# Sixteen Residues of Context: Reading a Minibinder Against a Bacterial Glutathione S-Transferase Family Protein

The target is a glutathione S-transferase family protein from Bacteria.

Target sequence: MLVEGDAVVYESAIINEYLEEKYPDVPLMPTDPLARSRVRIWIDYCNTRLQRAAGYIAHGYKVEESSAELNKYLQTLNQEMRGREYLADKYSLADITYIPFFVRRERYQATIGDDLPHVKAWMERLLDRPAVRVTA

Starting binder sequence: MKEEVRRAARFIFRILKEAGLKDENSFLSVLDVLLAKAIGAFKDEEEADELLSVMSKGYSKVMEEGENFTVKEFIDRMEKIVDELLN

This is the structural model for those sequences.
Amino acid sequence: MLVEGDAVVYESAIINEYLEEKYPDVPLMPTDPLARSRVRIWIDYCNTRLQRAAGYIAHGYKVEESSAELNKYLQTLNQEMRGREYLADKYSLADITYIPFFVRRERYQATIGDDLPHVKAWMERLLDRPAVRVTA
Amino acid sequence: MKEEVRRAARFIFRILKEAGLKDENSFLSVLDVLLAKAIGAFKDEEEADELLSVMSKGYSKVMEEGENFTVKEFIDRMEKIVDELLN
Repeated sequence: MLVEGDAVVYESAIINEYLEEKYPDVPLMPTDPLARSRVRIWIDYCNTRLQRAAGYIAHGYKVEESSAELNKYLQTLNQEMRGREYLADKYSLADITYIPFFVRRERYQATIGDDLPHVKAWMERLLDRPAVRVTA
Repeated sequence: MKEEVRRAARFIFRILKEAGLKDENSFLSVLDVLLAKAIGAFKDEEEADELLSVMSKGYSKVMEEGENFTVKEFIDRMEKIVDELLN
């Protein structure tokens, strides 16, 4: 079970915002309040939509329905990533939240191919970062 | 030089242990943040590369040792290996 409670899924997002506040010298959040809100929206999108569908698929529960939902969420991300390097202007907590999904995508039967070119490029950029390669 | 890398590694593992992480995705996410902040804080690229190298070796070694670690057990074992590498 992915979820031992919603708190477990969201705890890393809270921890990462705490770390951002405590160690601001290497920023992973924009300074503009609207931009920060958009980062948080994409974090929530991952945690409450993408990862929920992924969790169901990984556990063999409602796989057909959950796969359709996962594909819908990936299409939305593909549209958002058109013309962008990252979800915000710079690499941020929004991108980091998606890295575990990308690393484990085969578990979720998630094929990120030529029909999702902007997500594919984004995923490849994230997975090639030195810090991310530690666990790749 | 090596003392700065040791300090960064100790910082990373202290936070990972204090965070009470219970699932793999949370562990990966928090580790990515900590690594990004640690390597960005080094003035010397060689120190950043050394940190990444020992952390990568530590992670890979625990992955090779077993598949049944809890997140807490994984972090504890990874810390031991990294400490030995930086000794």

Structures and binding outcomes alike are computed here, not measured: each verdict is a prediction that rests on how favorable a modelled interface looks.

## 1. Met55Arg

The Met55Arg variant is predicted to be a far weaker binder than the starting design, which stays the best design so far. Position 55 is on the binder's helix 3, where methionine only grazes the target's Val134. The arginine packs against Val134 and its side chain hydrogen-bonds to the backbone of the target's Ala131. Nearby, the binder's Leu52 picks up contact with Ala131, but Leu35 on helix 2 loses its packing on both Ala131 and Val134. A likely reason for the drop is that a long, charged side chain disturbs a greasy patch, and one new hydrogen bond does not make up for it.

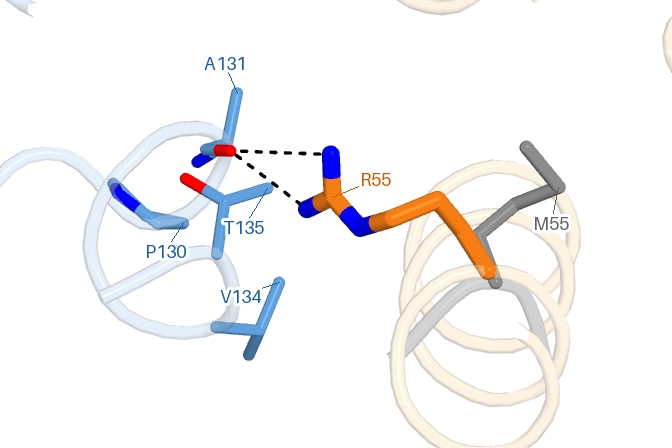
Close-up of Met55Arg, with the old side chain in gray, the new one in orange and the target's Pro130, Ala131, Val134 and Thr135 in blue. Throughout, dashed lines are the polar contacts of just the one model drawn; the text follows the consensus of the predictions, so the two can differ.

## 2. Glu24Gln

With Glu24Gln, the binder is predicted to associate with the target more readily than the best design so far, so this mutation is carried forward. Residue 24 sits near the start of helix 2. As glutamate, it packs on the target's Arg104 and forms salt bridges with Arg104 and Arg107. Glutamine gives up the charge but still packs on Arg104 and hydrogen-bonds to it. Around it, the binder's Asn25 gains a hydrogen bond to the target's Tyr108, and Leu28 now packs on Arg104. Losing two salt bridges would not normally look like a gain. Perhaps a neutral side chain pays less to leave water, though the contacts alone do not settle it.

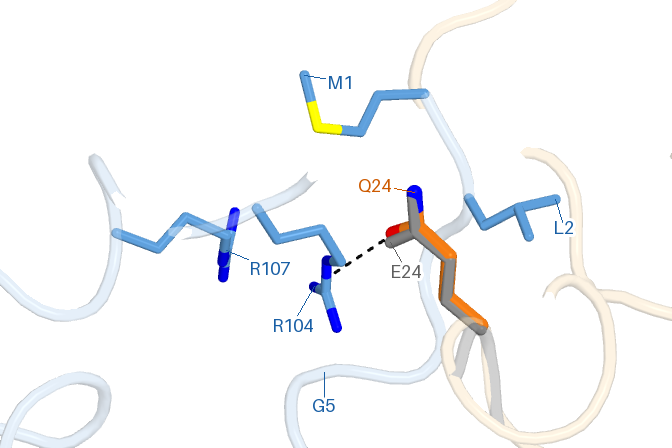
Close-up of Glu24Gln beside the target's Met1, Leu2, Gly5, Arg104 and Arg107.

## 3. Asp23Glu

The mutation is Asp23Glu, and its expected effect on the binder's hold on the target is neither tighter nor looser. The best design so far keeps its aspartate. This residue lies in the loop leading into helix 2, where aspartate lightly touches the target's Val8. The longer glutamate packs more fully on Val8 but also brings its negative charge close to the target's Glu4. The extra contact and the repulsion between like charges may roughly cancel.

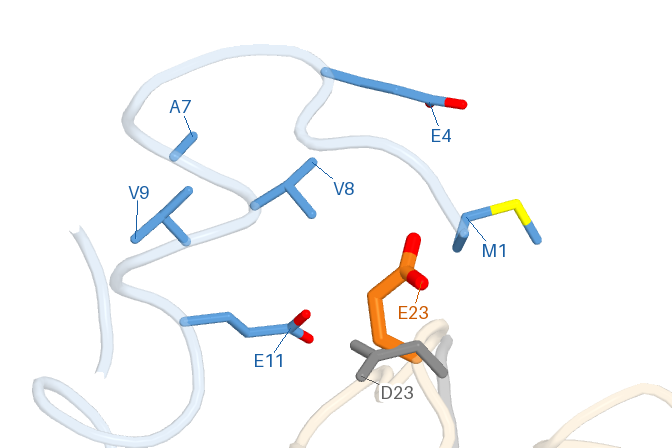
Close-up of Asp23Glu, with the target's Met1, Glu4, Ala7, Val8, Val9 and Glu11 drawn.

## 4. Phe11Ile

The Phe11Ile variant is predicted to be no different in binding from the best design so far, which keeps its phenylalanine. Position 11 is on helix 1, and its ring packs on the target's Tyr23. Isoleucine is smaller and hardly reaches that tyrosine. One helical turn along, however, the binder's own Ile15 now packs on the target's Leu19 and Tyr23. That neighboring contact may compensate for the missing ring.

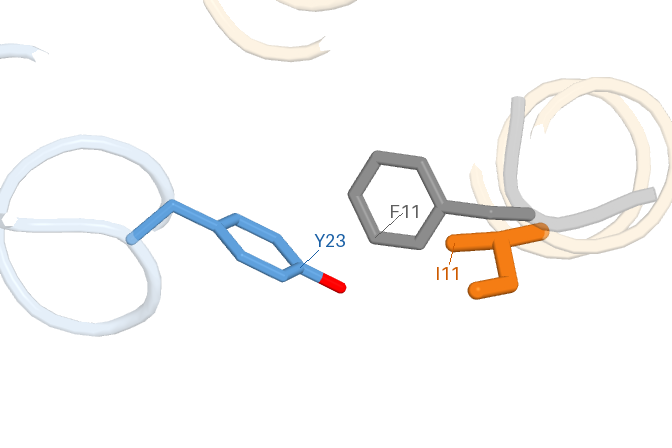
Close-up of Phe11Ile next to the target's Tyr23.

## 5. Ser29Tyr

With Ser29Tyr, the binder is predicted to associate far less readily than the best design so far, and serine is retained. Residue 29 is on helix 2, where serine makes a hydrogen bond to the target's Asn16. Tyrosine keeps a hydrogen bond to Asn16 and adds packing on the target's Ser12, Ile96 and Thr97. The binder's Lys37 also gains contact with the target's Leu19 and Val26. Against this, the binder's Val33 loses its packing on Asn16 and Leu28. The side chain is probably too large for this spot and unsettles its neighbors, even though its own list of contacts grows.

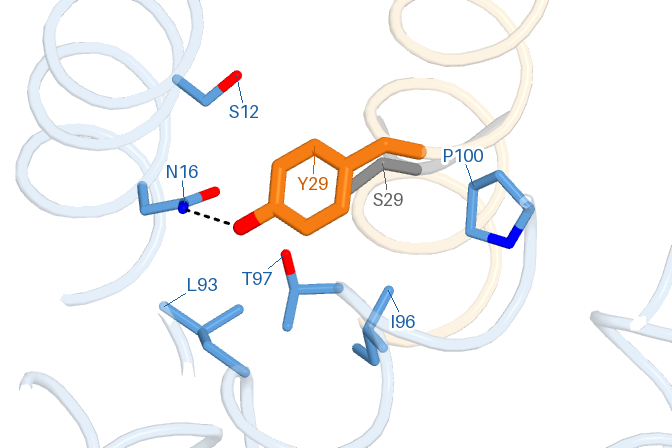
Close-up of Ser29Tyr among the target's Ser12, Asn16, Leu93, Ile96, Thr97 and Pro100.

## 6. Tyr59Gln

The mutation is Tyr59Gln, and the binder's hold on the target is predicted to become looser. The best design so far keeps its tyrosine. Position 59 is on helix 3, where the ring packs on the target's Thr135, near the end of the chain. Glutamine still touches Thr135, and two helix 2 residues of the binder move in on it as well: Leu31 packs there, while Asp32 both packs and hydrogen-bonds. Leu28, meanwhile, loses its contact with the target's Arg104. Glutamine has no aromatic ring, so it probably covers this surface less well.

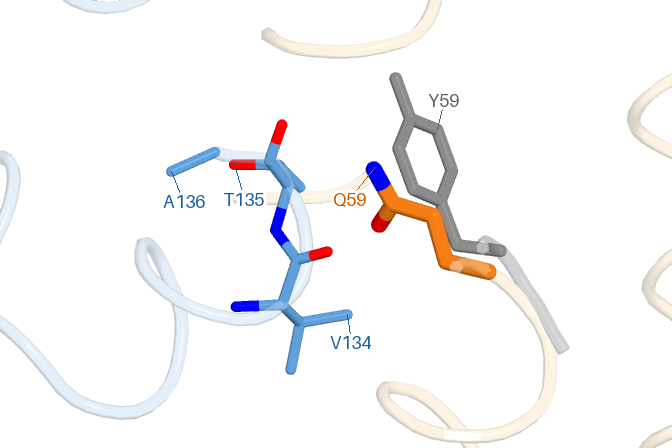
Close-up of Tyr59Gln, with the target's Val134, Thr135 and Ala136 drawn.

## 7. Ser29Gly

The Ser29Gly variant is predicted to be a weaker binder than the best design so far, so serine remains at this helix 2 position. Glycine has no side chain to offer, and the hydrogen bond to the target's Asn16 disappears. What remains is faint contact with the target's Asn16, Ile96 and Pro100. The lost hydrogen bond is the simplest explanation. Set beside the tyrosine of step 5, which kept that bond but was bulky, this suggests that position 29 favors a side chain that is both small and polar.

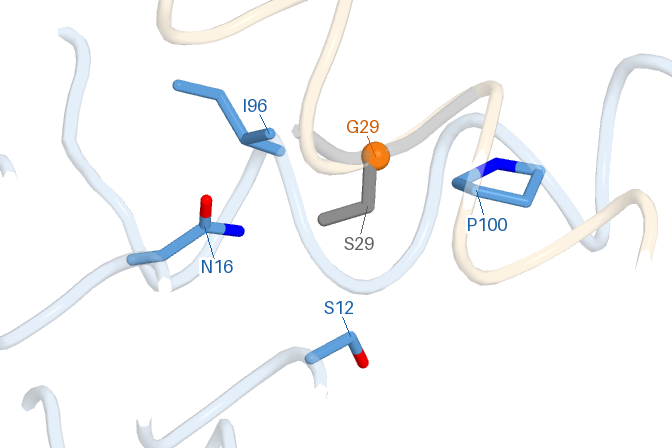
Close-up of Ser29Gly, with the target's Ser12, Asn16, Ile96 and Pro100 drawn.

## 8. Gly40Met

With Gly40Met, the binder is predicted to associate far less readily than the best design so far, and glycine stays. Residue 40 is toward the end of helix 2, where glycine just brushes the target's Val26. With methionine in its place, the model no longer settles on a trustworthy placement of the binder, so there are no new contacts to interpret. Glycine's small size may be what lets the helix lie close to the target here, leaving little room for a longer side chain.

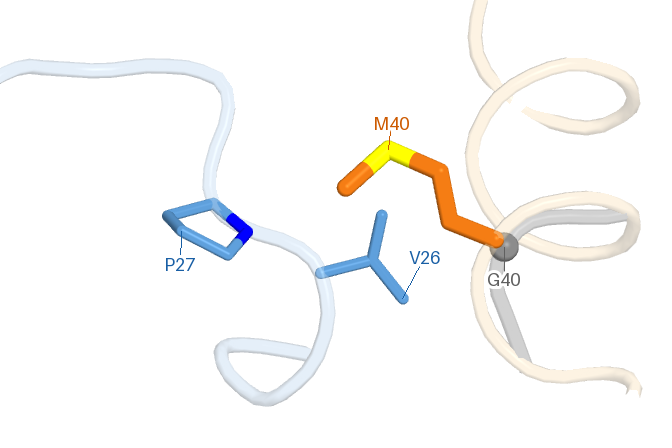
Close-up of Gly40Met, with the variant laid onto the earlier design's pose beside the target's Val26 and Pro27.

## 9. Met63Glu

The mutation is Met63Glu, with a predicted effect of loosening the binder's hold on the target. Methionine is kept. Position 63 is on helix 3, and neither the methionine nor the glutamate makes any lasting contact with the target. No other contact changes either, so the interface does not explain this result.

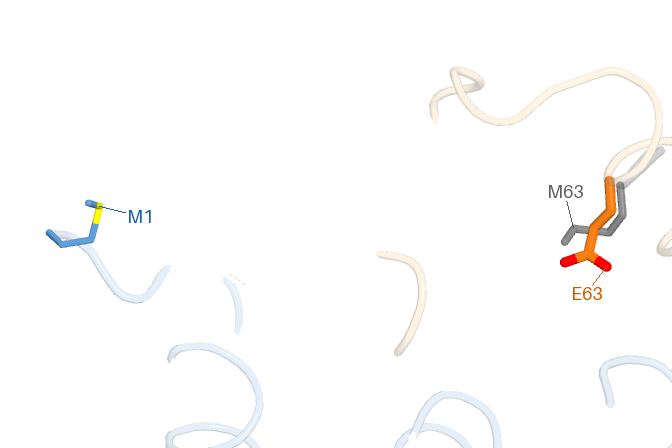
Close-up of Met63Glu, with the target's Met1 drawn.

## 10. Ala36Glu

The Ala36Glu variant is predicted to be a stronger binder than the best design so far, and it takes over that role, now carrying Glu24Gln/Ala36Glu. Position 36 is on helix 2, where alanine packs on the target's Leu28. Glutamate keeps that contact, extends to the target's Tyr91 and Ala131, and forms a salt bridge with Arg129. Nearby, the binder's Asp32 gains a hydrogen bond to Tyr91 and packing on Ile96. The likeliest reason is charge: a negative side chain now meets a positive one on the target.

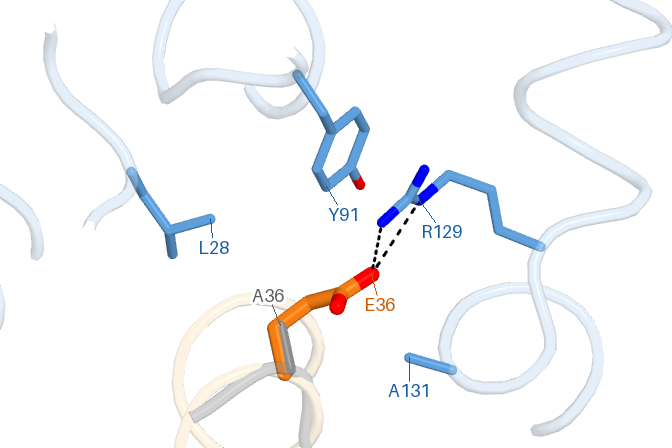
Close-up of Ala36Glu near the target's Leu28, Tyr91, Arg129 and Ala131.

## 11. Lys37Val

With Lys37Val, the binder is predicted to associate far less readily than the best design so far, so lysine stays. In helix 2, Lys37 does several jobs. It forms a salt bridge with the target's Glu20, its side chain hydrogen-bonds to the backbone of Tyr23 and Val26, and it packs on Tyr23 and Leu28. Valine is short and uncharged, so it can supply neither the salt bridge nor the side-chain hydrogen bonds. The model finds no pose it can commit to, which fits the loss of an important anchor.

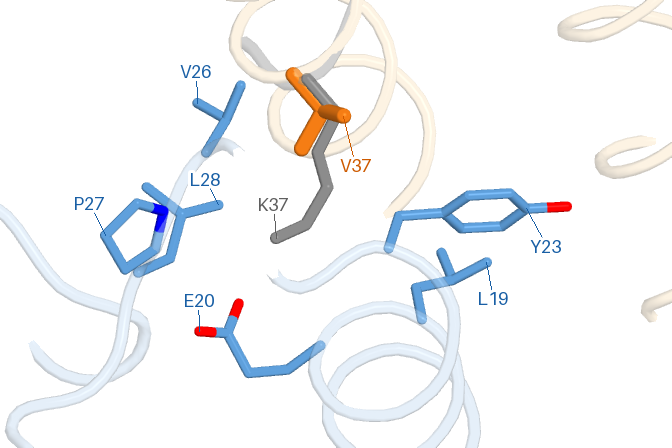
Close-up of Lys37Val, with the variant laid onto the earlier design's pose among the target's Leu19, Glu20, Tyr23, Val26, Pro27 and Leu28.

## 12. Lys22Phe

The mutation is Lys22Phe, and the binder's hold on the target is expected to be neither tighter nor looser. The best design so far is unchanged. Residue 22 is in the loop before helix 2, and neither lysine nor phenylalanine makes steady contact with the target. A side chain that stays clear of the interface in both forms would be expected to matter little, although step 9 shows that a lack of contact is no guarantee of that.

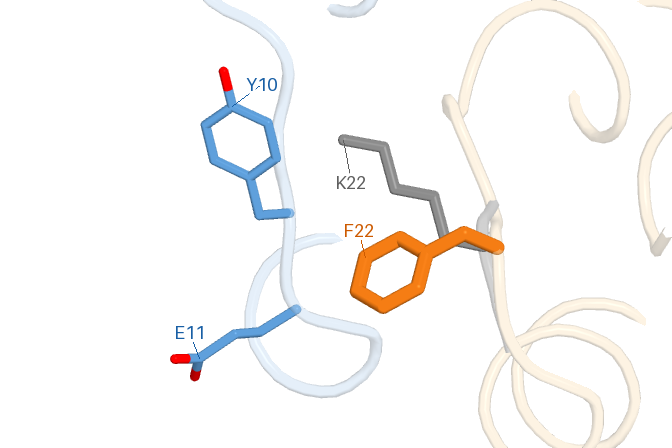
Close-up of Lys22Phe, with the target's Tyr10 and Glu11 drawn.

## 13. Leu28Met

The Leu28Met variant is predicted to bind no differently from the best design so far, which keeps its leucine. On helix 2, the binder's Leu28 packs on the target's Pro100, Arg104 and Thr135. Methionine holds on to Pro100 and Thr135 but exchanges Arg104 for Val103. The binder's Asp23 also shifts against the target's Glu4, placing two negative charges near each other. Leucine and methionine are both hydrophobic and similar in size, which probably explains why the swap changes so little.

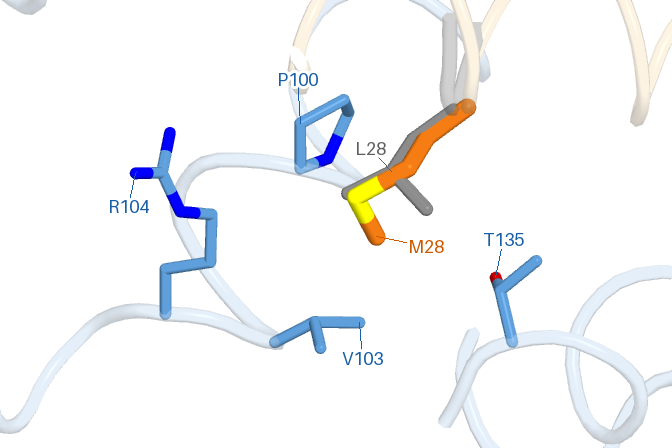
Close-up of Leu28Met against the target's Pro100, Val103, Arg104 and Thr135.

## 14. Asp32Tyr

With Asp32Tyr, the binder is predicted to associate more readily than the best design so far. The mutation is carried forward alongside Glu24Gln and Ala36Glu. Position 32 is in the middle of helix 2, where aspartate hydrogen-bonds to the target's Tyr91 and packs on Ile96. Tyrosine leaves both and instead packs on Ile99, Pro100, Val132 and Thr135, with a hydrogen bond to Thr135. Elsewhere on the binder, Glu36 picks up the hydrogen bond to Tyr91, Asn25 gains one to Gln51, and Ser56 packs on Val134. A large aromatic side chain probably suits this mostly hydrophobic surface better than a small charged one.

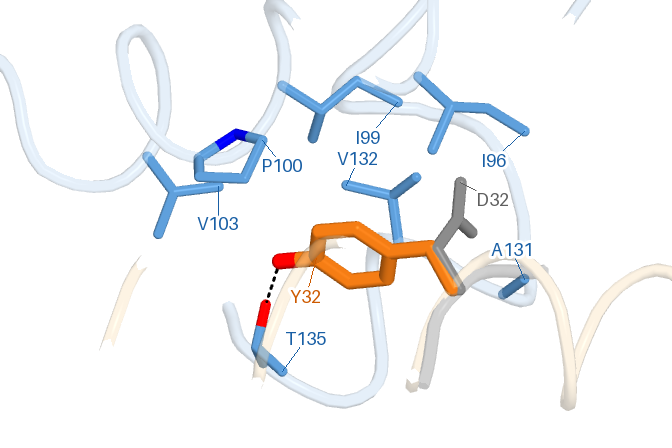
Close-up of Asp32Tyr among the target's Ile96, Ile99, Pro100, Val103, Ala131, Val132 and Thr135.

## 15. Ser26Gln

The mutation is Ser26Gln, and it is predicted to leave the binder's hold on the target neither tighter nor looser. Serine is kept. Near the start of helix 2, the side chain of Ser26 hydrogen-bonds to the backbone of the target's Val8. Glutamine loses that bond and packs on the target's Ser12 instead, while the binder's Asp23 drops its contact with Val8. The new packing may offset what is lost.

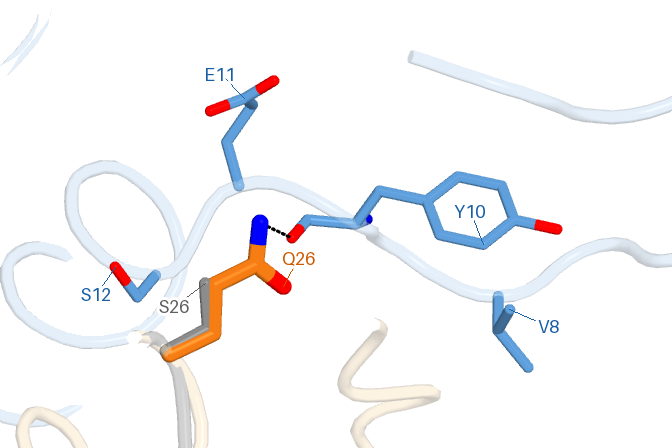
Close-up of Ser26Gln, with the target's Val8, Tyr10, Glu11 and Ser12 drawn.

## 16. Asn25Ile

The Asn25Ile variant is predicted to be no different in binding from the best design so far, which keeps its asparagine. Also near the start of helix 2, Asn25 hydrogen-bonds to the target's Gln51, Arg104 and Tyr108 and packs on Pro100. Isoleucine cannot make those side-chain hydrogen bonds, but it packs on Val9, Gln51, Pro100 and Arg104. The binder's Gln24 loses its packing on Arg104. Here, hydrophobic contact seems able to stand in for polar contact.

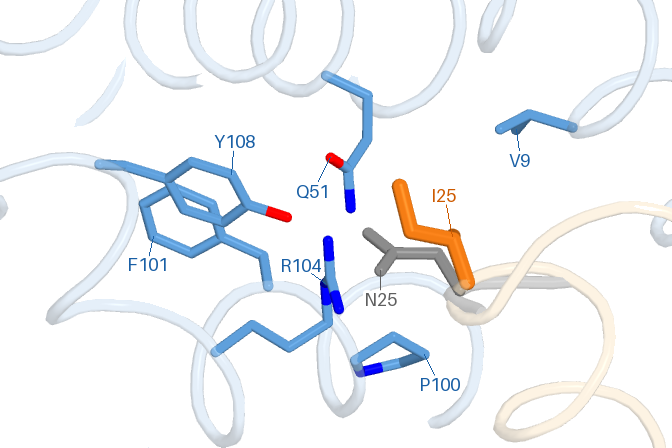
Close-up of Asn25Ile, with the target's Val9, Gln51, Pro100, Phe101, Arg104 and Tyr108 drawn.

## The final design

The overall best is the design from step 14, which carries Glu24Gln/Ala36Glu/Asp32Tyr. It is predicted to bind far better than the starting design, and its modelled interface is a confident one.

Final binder sequence: MKEEVRRAARFIFRILKEAGLKDQNSFLSVLYVLLEKAIGAFKDEEEADELLSVMSKGYSKVMEEGENFTVKEFIDRMEKIVDELLN

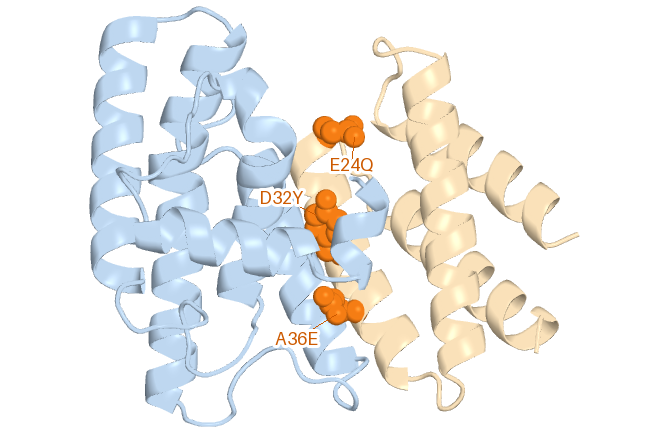
The whole final complex, with the target in pale blue, the binder in pale orange and the side chains that differ from the start shown as orange spheres.

## What this target wants from a binder

The predictions favor a binder that lays helix 2 along the target and supports it with helices 1 and 3. Lys37 looks like the main anchor: a long, positive side chain reaches Glu20 and the backbone beside it, and valine is a poor replacement. At position 36, a negative side chain that can meet Arg129 is favored over alanine. At position 32, a large aromatic that can cover Ile99, Pro100 and Val132 is favored over aspartate.

Position 24 favors neutral, polar glutamine over glutamate, even beside two arginines, so matching opposite charges is not a dependable rule. Position 28 needs a hydrophobic side chain of medium size, and leucine and methionine serve equally well. Position 59 favors tyrosine over glutamine.

Space matters as much as chemistry. Position 29 favors small, polar serine over both glycine and tyrosine, and position 40 favors glycine over methionine. At position 55, arginine is best avoided beside the hydrophobic patch around Ala131 and Val134. Val33 and Leu35 pack on the target too, but neither was varied, so their importance is inferred from contacts alone.

Positions 11, 23, 25 and 26 tolerate the single substitution tried at each, as does position 22, which lies outside the interface. Position 63 is a caution: glutamate is predicted to hurt there without touching the target, so a residue away from the interface is not automatically free to change.